Designing a minibinder against PqqD

The starting design is a 93-residue minibinder that lays its first helix across Coenzyme PQQ synthesis protein D (PqqD) from Actinomycetes and pairs a short strand with one of the target's own. Every structure and outcome here is a computed estimate, presumably reasonable but not measured.

Target sequence: MTIRLRDDVSLTETDDGSGVLLDERSGEYWQLNASGLTTLRMSLAGAAEQDIAGALVPEDPAGERVSLGRAVLDVRELVEQLVASGLVVRG

Starting binder: SRSIRRWGAVALALLQKMLEPPSAPMRVGRIEDVEDLKRKLRELRERVRDDPELVRLVDEYLRAVDRFERGEESEERLQEIVRRIQERIRRRR

Predicted starting complex, target first:
Amino acid sequence: MTIRLRDDVSLTETDDGSGVLLDERSGEYWQLNASGLTTLRMSLAGAAEQDIAGALVPEDPAGERVSLGRAVLDVRELVEQLVASGLVVRG
Amino acid sequence: SRSIRRWGAVALALLQKMLEPPSAPMRVGRIEDVEDLKRKLRELRERVRDDPELVRLVDEYLRAVDRFERGEESEERLQEIVRRIQERIRRRR
């Protein structure tokens, strides 16, 4: 999956691994927690949804299959929200 | 004004996260203009009134915004105040 930030969108990362996206045209901003920022950064680098989800799921033998499947859906939903909000464009 | 909104959004996000940690990966906010930013910062200031250092830093940011609008402040100063807000929040833990 390949996406880019729109030219009018700025990303500011904070020391705790979270980030803020500002749409400079509208004044809307989005707070991304650590998982959201990881999702955005890996998506911008061209990573597949499964790889992003794998990076988000802690290694937990008891629940790893359910957690990974849920994480893939969460990654997909977040990327869809970013596109729908006009923050990123699909390549 | 873009510098004010950029660093203002970061300041709002830091304070909001401390007060109301998000349950989802993404939370949306809006800054309509500089006056809206100031109002939102004053609201969060009231919610942290028990932390005099945070109150002082938010007040300092509000004064820096006023100076910036008059051409009497740098973007680097806005960013520095926000960094100090972040450091204070980290030290509360």

The binder's first helix rests on target T12, V20, Y29 and Q31. Binder residues 25 to 31 form backbone hydrogen bonds with target N33, Q31, Y29 and G27, while binder M26 reaches into a largely hydrophobic pocket lined by target W30, L32, L78, Q81 and L82. The fourth helix meets target D15. Each round is compared with the reference, the best design so far.

Round 1 makes the replacement R5K, which in this model leaves the binder no better or worse at binding. In the first helix, R5 hydrogen-bonds to the backbone of target E24, whereas lysine only grazes target L22. That bond seems dispensable, and the starting design remains the reference.

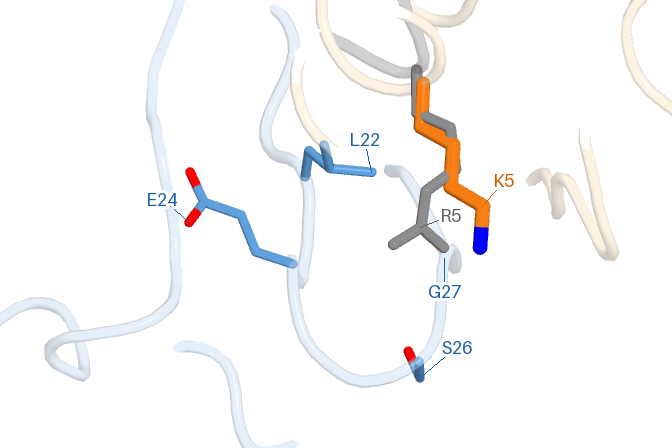
R5K near target L22, E24, S26 and G27, with the old side chain gray, the new one orange and target residues blue. Only one of the repeated predictions is pictured each time, with dashes for its possible hydrogen bonds; only those that persist from model to model count as bonds in the text.

In round 2, predicted engagement of the target wanes with A9Y and R90K. The first-helix tyrosine keeps alanine's contact with target Y29, reaches target L22 and hydrogen-bonds to the backbone of target G27. In the fourth helix, lysine preserves the salt bridge to target D15. These contacts do not explain the decline, and both replacements are dropped.

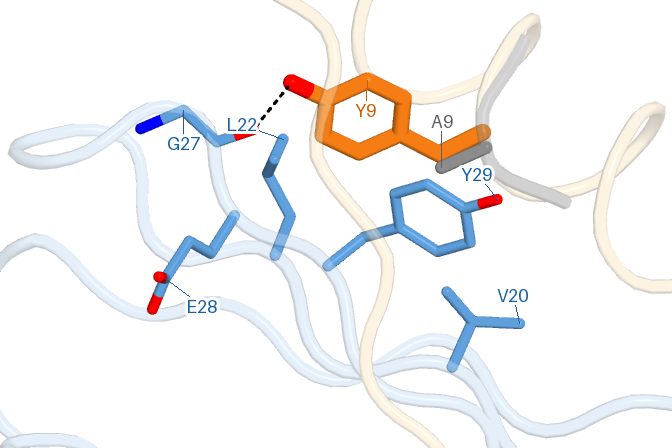
A9Y among target V20, L22, G27 and Y29.

Round 3 pairs R5Q with Q16L and has essentially no effect on computed binding. The first helix gives up hydrogen bonds from R5 to target E24 and from Q16 to target Y29 and Q31, leaving only glancing contacts. Binder R90 also loses its salt bridge. Such polar links may be worth little because water can satisfy the same groups. The reference stands.

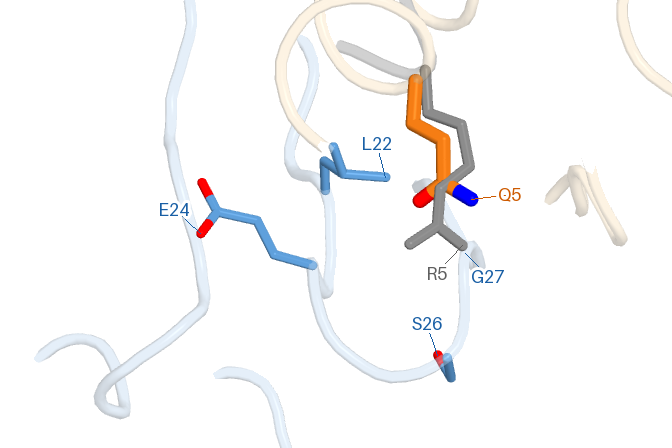
R5Q beside target L22, E24 and G27.

Round 4, R30T with Q86R, appears to leave modelled binding about the same. On the strand, threonine still lies against target E28 but cannot form arginine's salt bridge. At binder position 86, arginine touches target D15 without glutamine's hydrogen bonds. Neither replacement is kept.

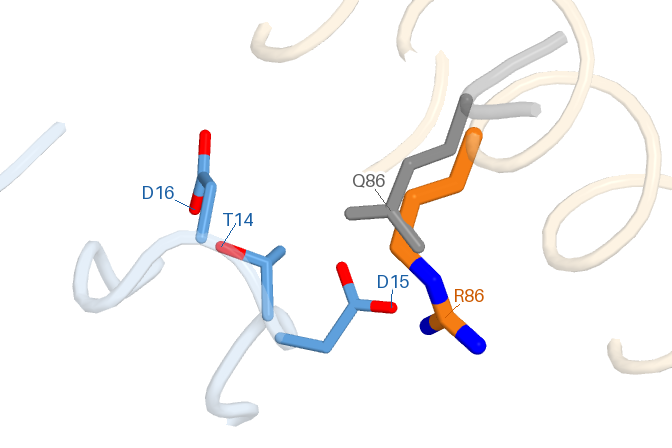
Q86R beside target T14, D15 and D16.

In round 5, predicted engagement persists largely unchanged with K17Q. The first-helix lysine's salt bridge to target D16 and hydrogen bond to target S18 give way to a light touch on target Q31. A new bond from the backbone of binder A13 to target Q31 may compensate. The reference keeps K17.

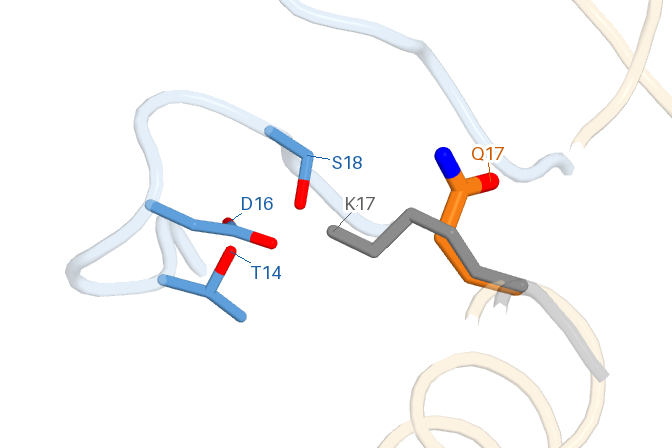
K17Q near target T14, D16 and S18.

Round 6, A9R, greatly weakens predicted binding and is discarded. Alanine sits against target Y29, but with arginine the binder cannot be placed reliably, so there are no new contacts to read. Together with round 2, this suggests that the helix needs a small residue here to lie close to the target.

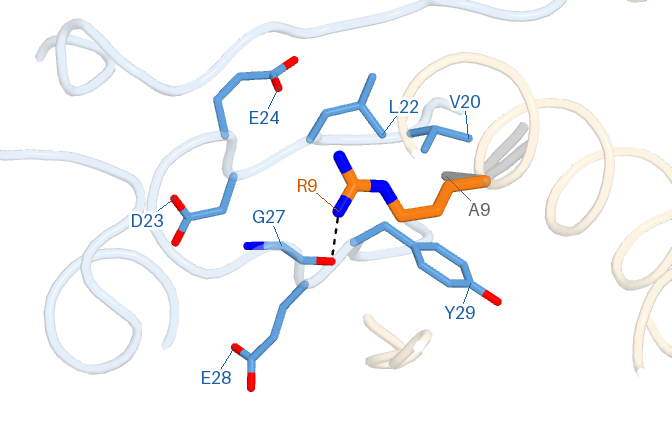
A9R among target V20, L22, D23 and Y29.

Round 7, P25L, appears in this model to make the binder better at binding. Proline, at the start of the strand, contributes a backbone bond to target N33. Leucine instead fills the pocket of target W30, L32, L78, Q81, L82 and L87, much of which binder M26 occupied before. The strand shifts register, so that M26 now pairs with the backbone of target Q31, and binder P22 and S23 meet target Q31 and N33 respectively. Burying a branched hydrophobic side chain plausibly drives the gain, though the shift may contribute. This becomes the reference.

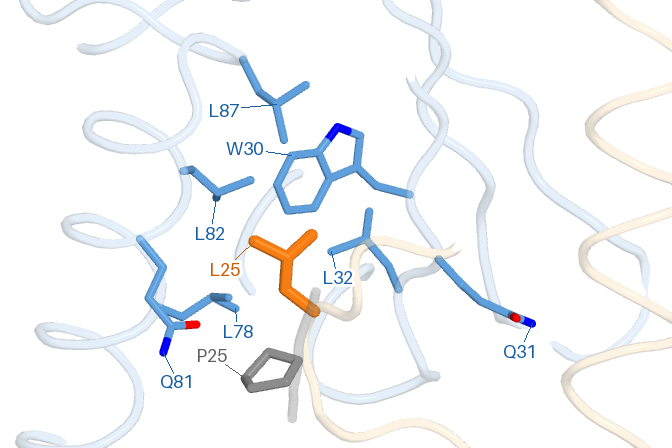
P25L, with the old binder laid onto the new pose, among target W30, L32, L78, Q81, L82 and L87.

In round 8, predicted engagement falls sharply with L12F and P22Q. The first-helix phenylalanine rests on target Y29 as leucine does. In the loop, glutamine keeps proline's contact with target Q31 and adds a hydrogen bond there, but the backbone bond to target N33 disappears. Crowding by the ring or a looser loop could be responsible, and the two cannot be separated. Both are dropped.

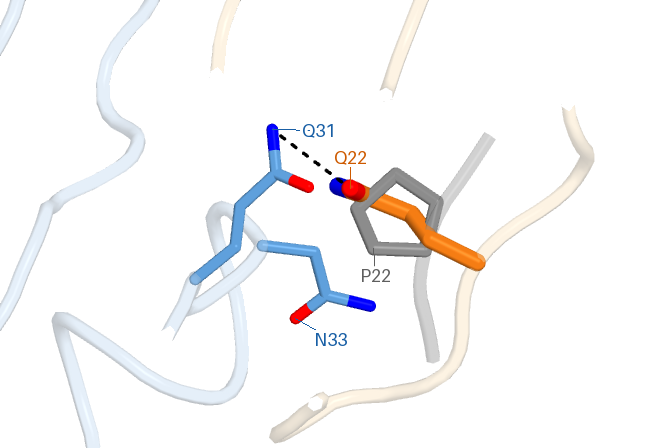
P22Q beside target Q31 and N33.

Round 9 combines P22K with V28E and weakens computed binding. Lysine only skims target Q31 and N33, and binder S23 loses its bond to the latter. Glutamate keeps the strand paired with target Y29 and bonds to target Q31, but lacks valine's contact with target W30. A charge probably suits that aromatic surface poorly, though losing proline may matter as much. The reference is unchanged.

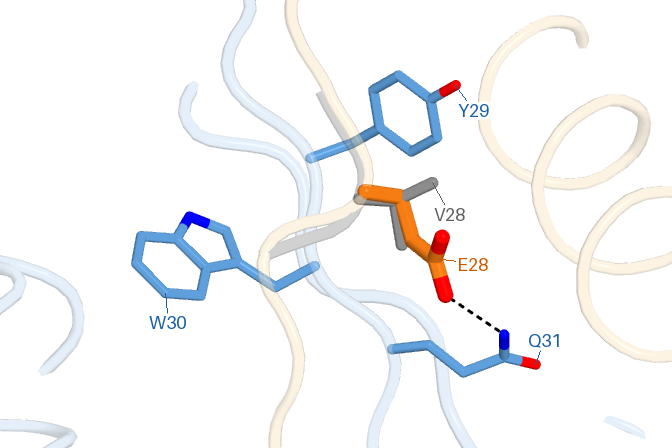
V28E against target Y29, W30 and Q31.

Round 10, M26Q with R90V, appears to improve modelled binding, and both are carried forward. Glutamine retains the strand's backbone bond to target Q31. With L25 in the pocket, a polar residue may suit binder position 26 better. R90 by now only brushes target D15, and valine finds no lasting partner in this variant, so the contacts leave the gain unexplained.

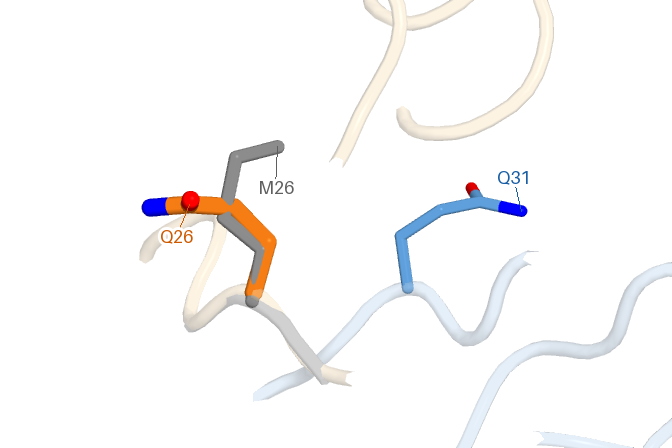
M26Q beside target Q31.

In round 11, predicted engagement intensifies with S23P and Q86A. Proline keeps serine's backbone bond to target N33 and may stiffen the loop in its bound shape. Alanine largely withdraws from target D15, while binder E87 comes close to that like charge, normally an unfavorable arrangement. Neither replacement can be credited alone, and both enter the reference.

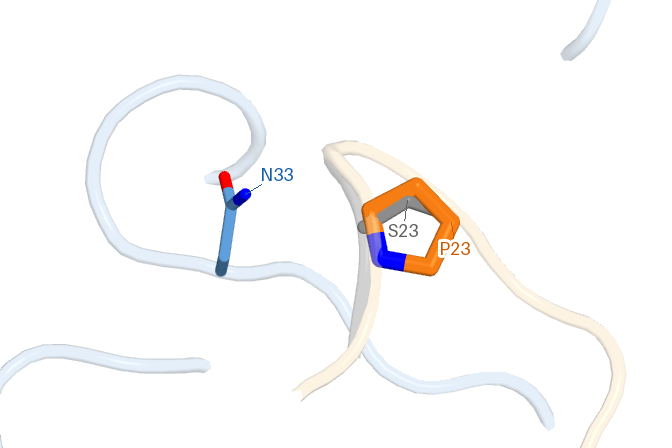
S23P beside target N33.

Round 12, L25F, has no clear effect on expected binding. Phenylalanine touches the same pocket residues as leucine and also reaches target S85, while binder A24 loses contact with target L78. The pocket seems to accept a larger hydrophobic group without rewarding it, so leucine stays.

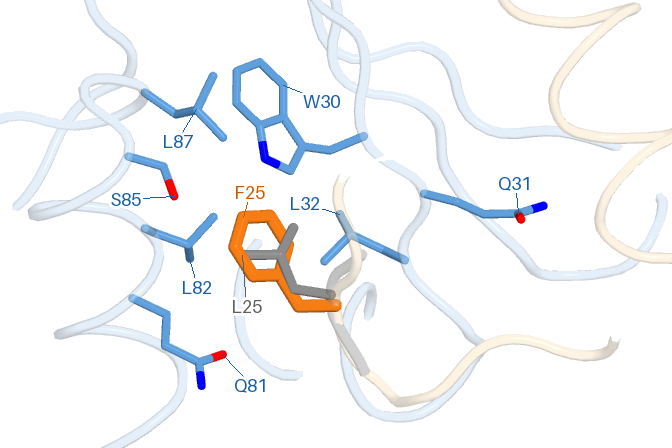
L25F among target W30, L32, Q81, L82, S85 and L87.

Round 13, R6Q with R27P, leaves the binder worse at binding in this model. Glutamine preserves the first helix's hydrogen bond to target T12. On the strand, proline still touches target W30 but loses arginine's packing and salt bridge with target E28. Proline also tends to distort a strand's interior, making it the likelier cause, although it is not tested alone. Neither is kept.

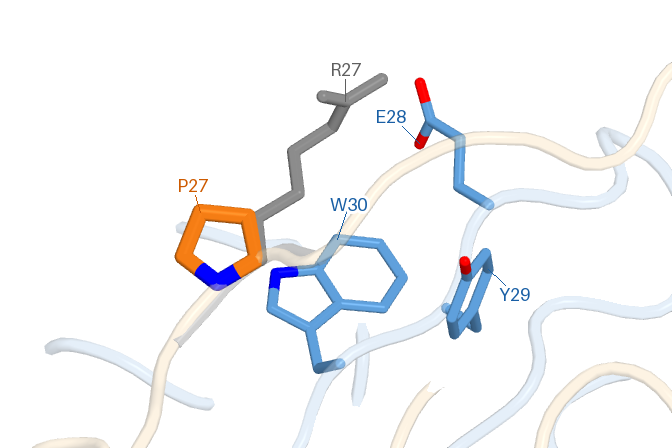
R27P near target E28, Y29 and W30.

In round 14, predicted engagement holds steady with K17R and A24P. Arginine maintains the salt bridge to target D16. Proline preserves alanine's backbone bond with target N33 and its contact with target L78, although binder P23 loses its own bond to target N33. The pair seems tolerated, and the reference stands.

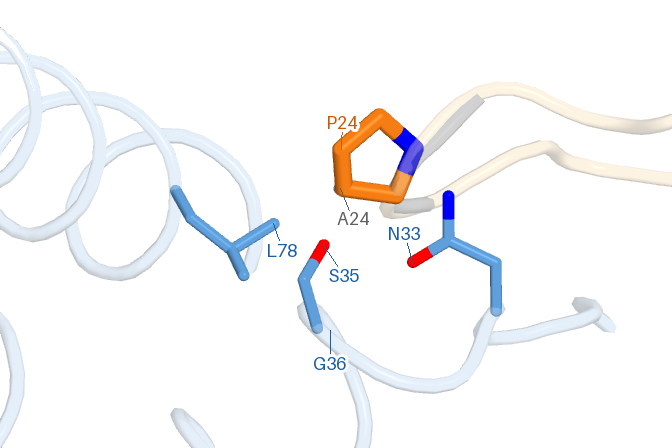
A24P near target N33, S35, G36 and L78.

Round 15, L25T, severely weakens predicted binding and is rejected. Threonine, shorter and more polar, scarcely reaches the pocket walls that leucine presses against, and binder A24 loses contact with target L78. Since phenylalanine is tolerated, the likely requirement is enough nonpolar bulk to fill the site.

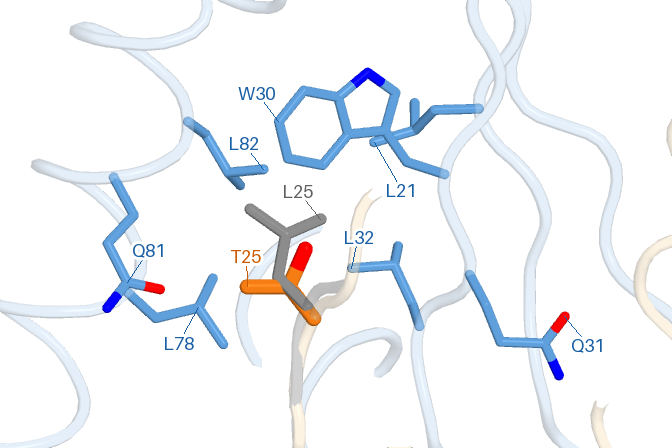
L25T among target W30, L32, L78, Q81 and L82.

Round 16, A24Y, appears to worsen modelled binding and is not kept. Tyrosine retains the loop's backbone bond to target N33 and contact with target L78, adds target S35 and G36, and hydrogen-bonds to target D74. The added contacts do not account for the loss, but the tolerance of alanine and proline suggests a preference for compact residues.

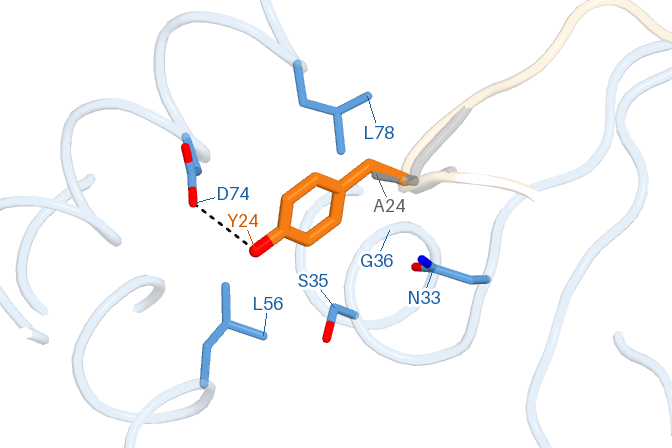
A24Y near target N33, S35, G36, D74 and L78.

The best design overall is the reference from round 11, carrying S23P, P25L, M26Q, Q86A and R90V. It is predicted to bind far better than the start, with a confidently modelled interface.

Final binder: SRSIRRWGAVALALLQKMLEPPPALQRVGRIEDVEDLKRKLRELRERVRDDPELVRLVDEYLRAVDRFERGEESEERLQEIVRRIAERIVRRR

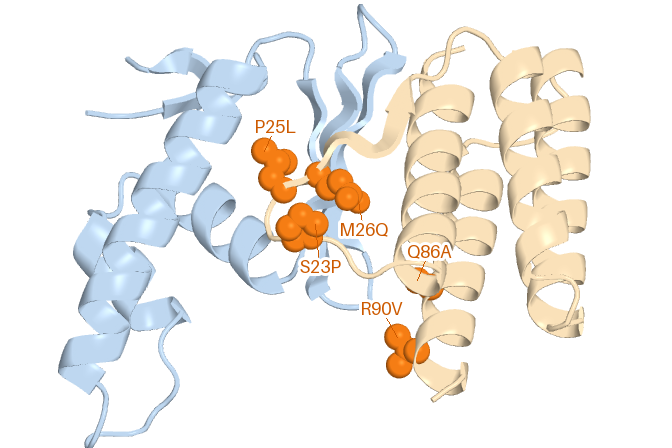
The whole final complex, with the target pale blue, the binder pale orange and side chains that differ from the start as orange spheres.

The predictions favor a binder whose residues 24 to 31 pair, backbone to backbone, with the target stretch from G27 to N33, anchored by leucine or phenylalanine at position 25 in the pocket around target W30, L32, L78 and L82. A small polar residue there is costly. They also favor a compact residue at binder position 24 and alanine at 9, where the first helix lies against target Y29.

Evidence from paired replacements is less certain, but supports prolines at binder positions 22 and 23, leucine at 12, glutamine at 26, arginine at 27 and valine at 28, and argues against proline at 27 or an acidic residue at 28. The polar side-chain contacts of binder positions 5, 16, 17, 30, 86 and 90 appear negotiable. In these models, a filled pocket and a well-seated strand matter more than extra hydrogen bonds or salt bridges.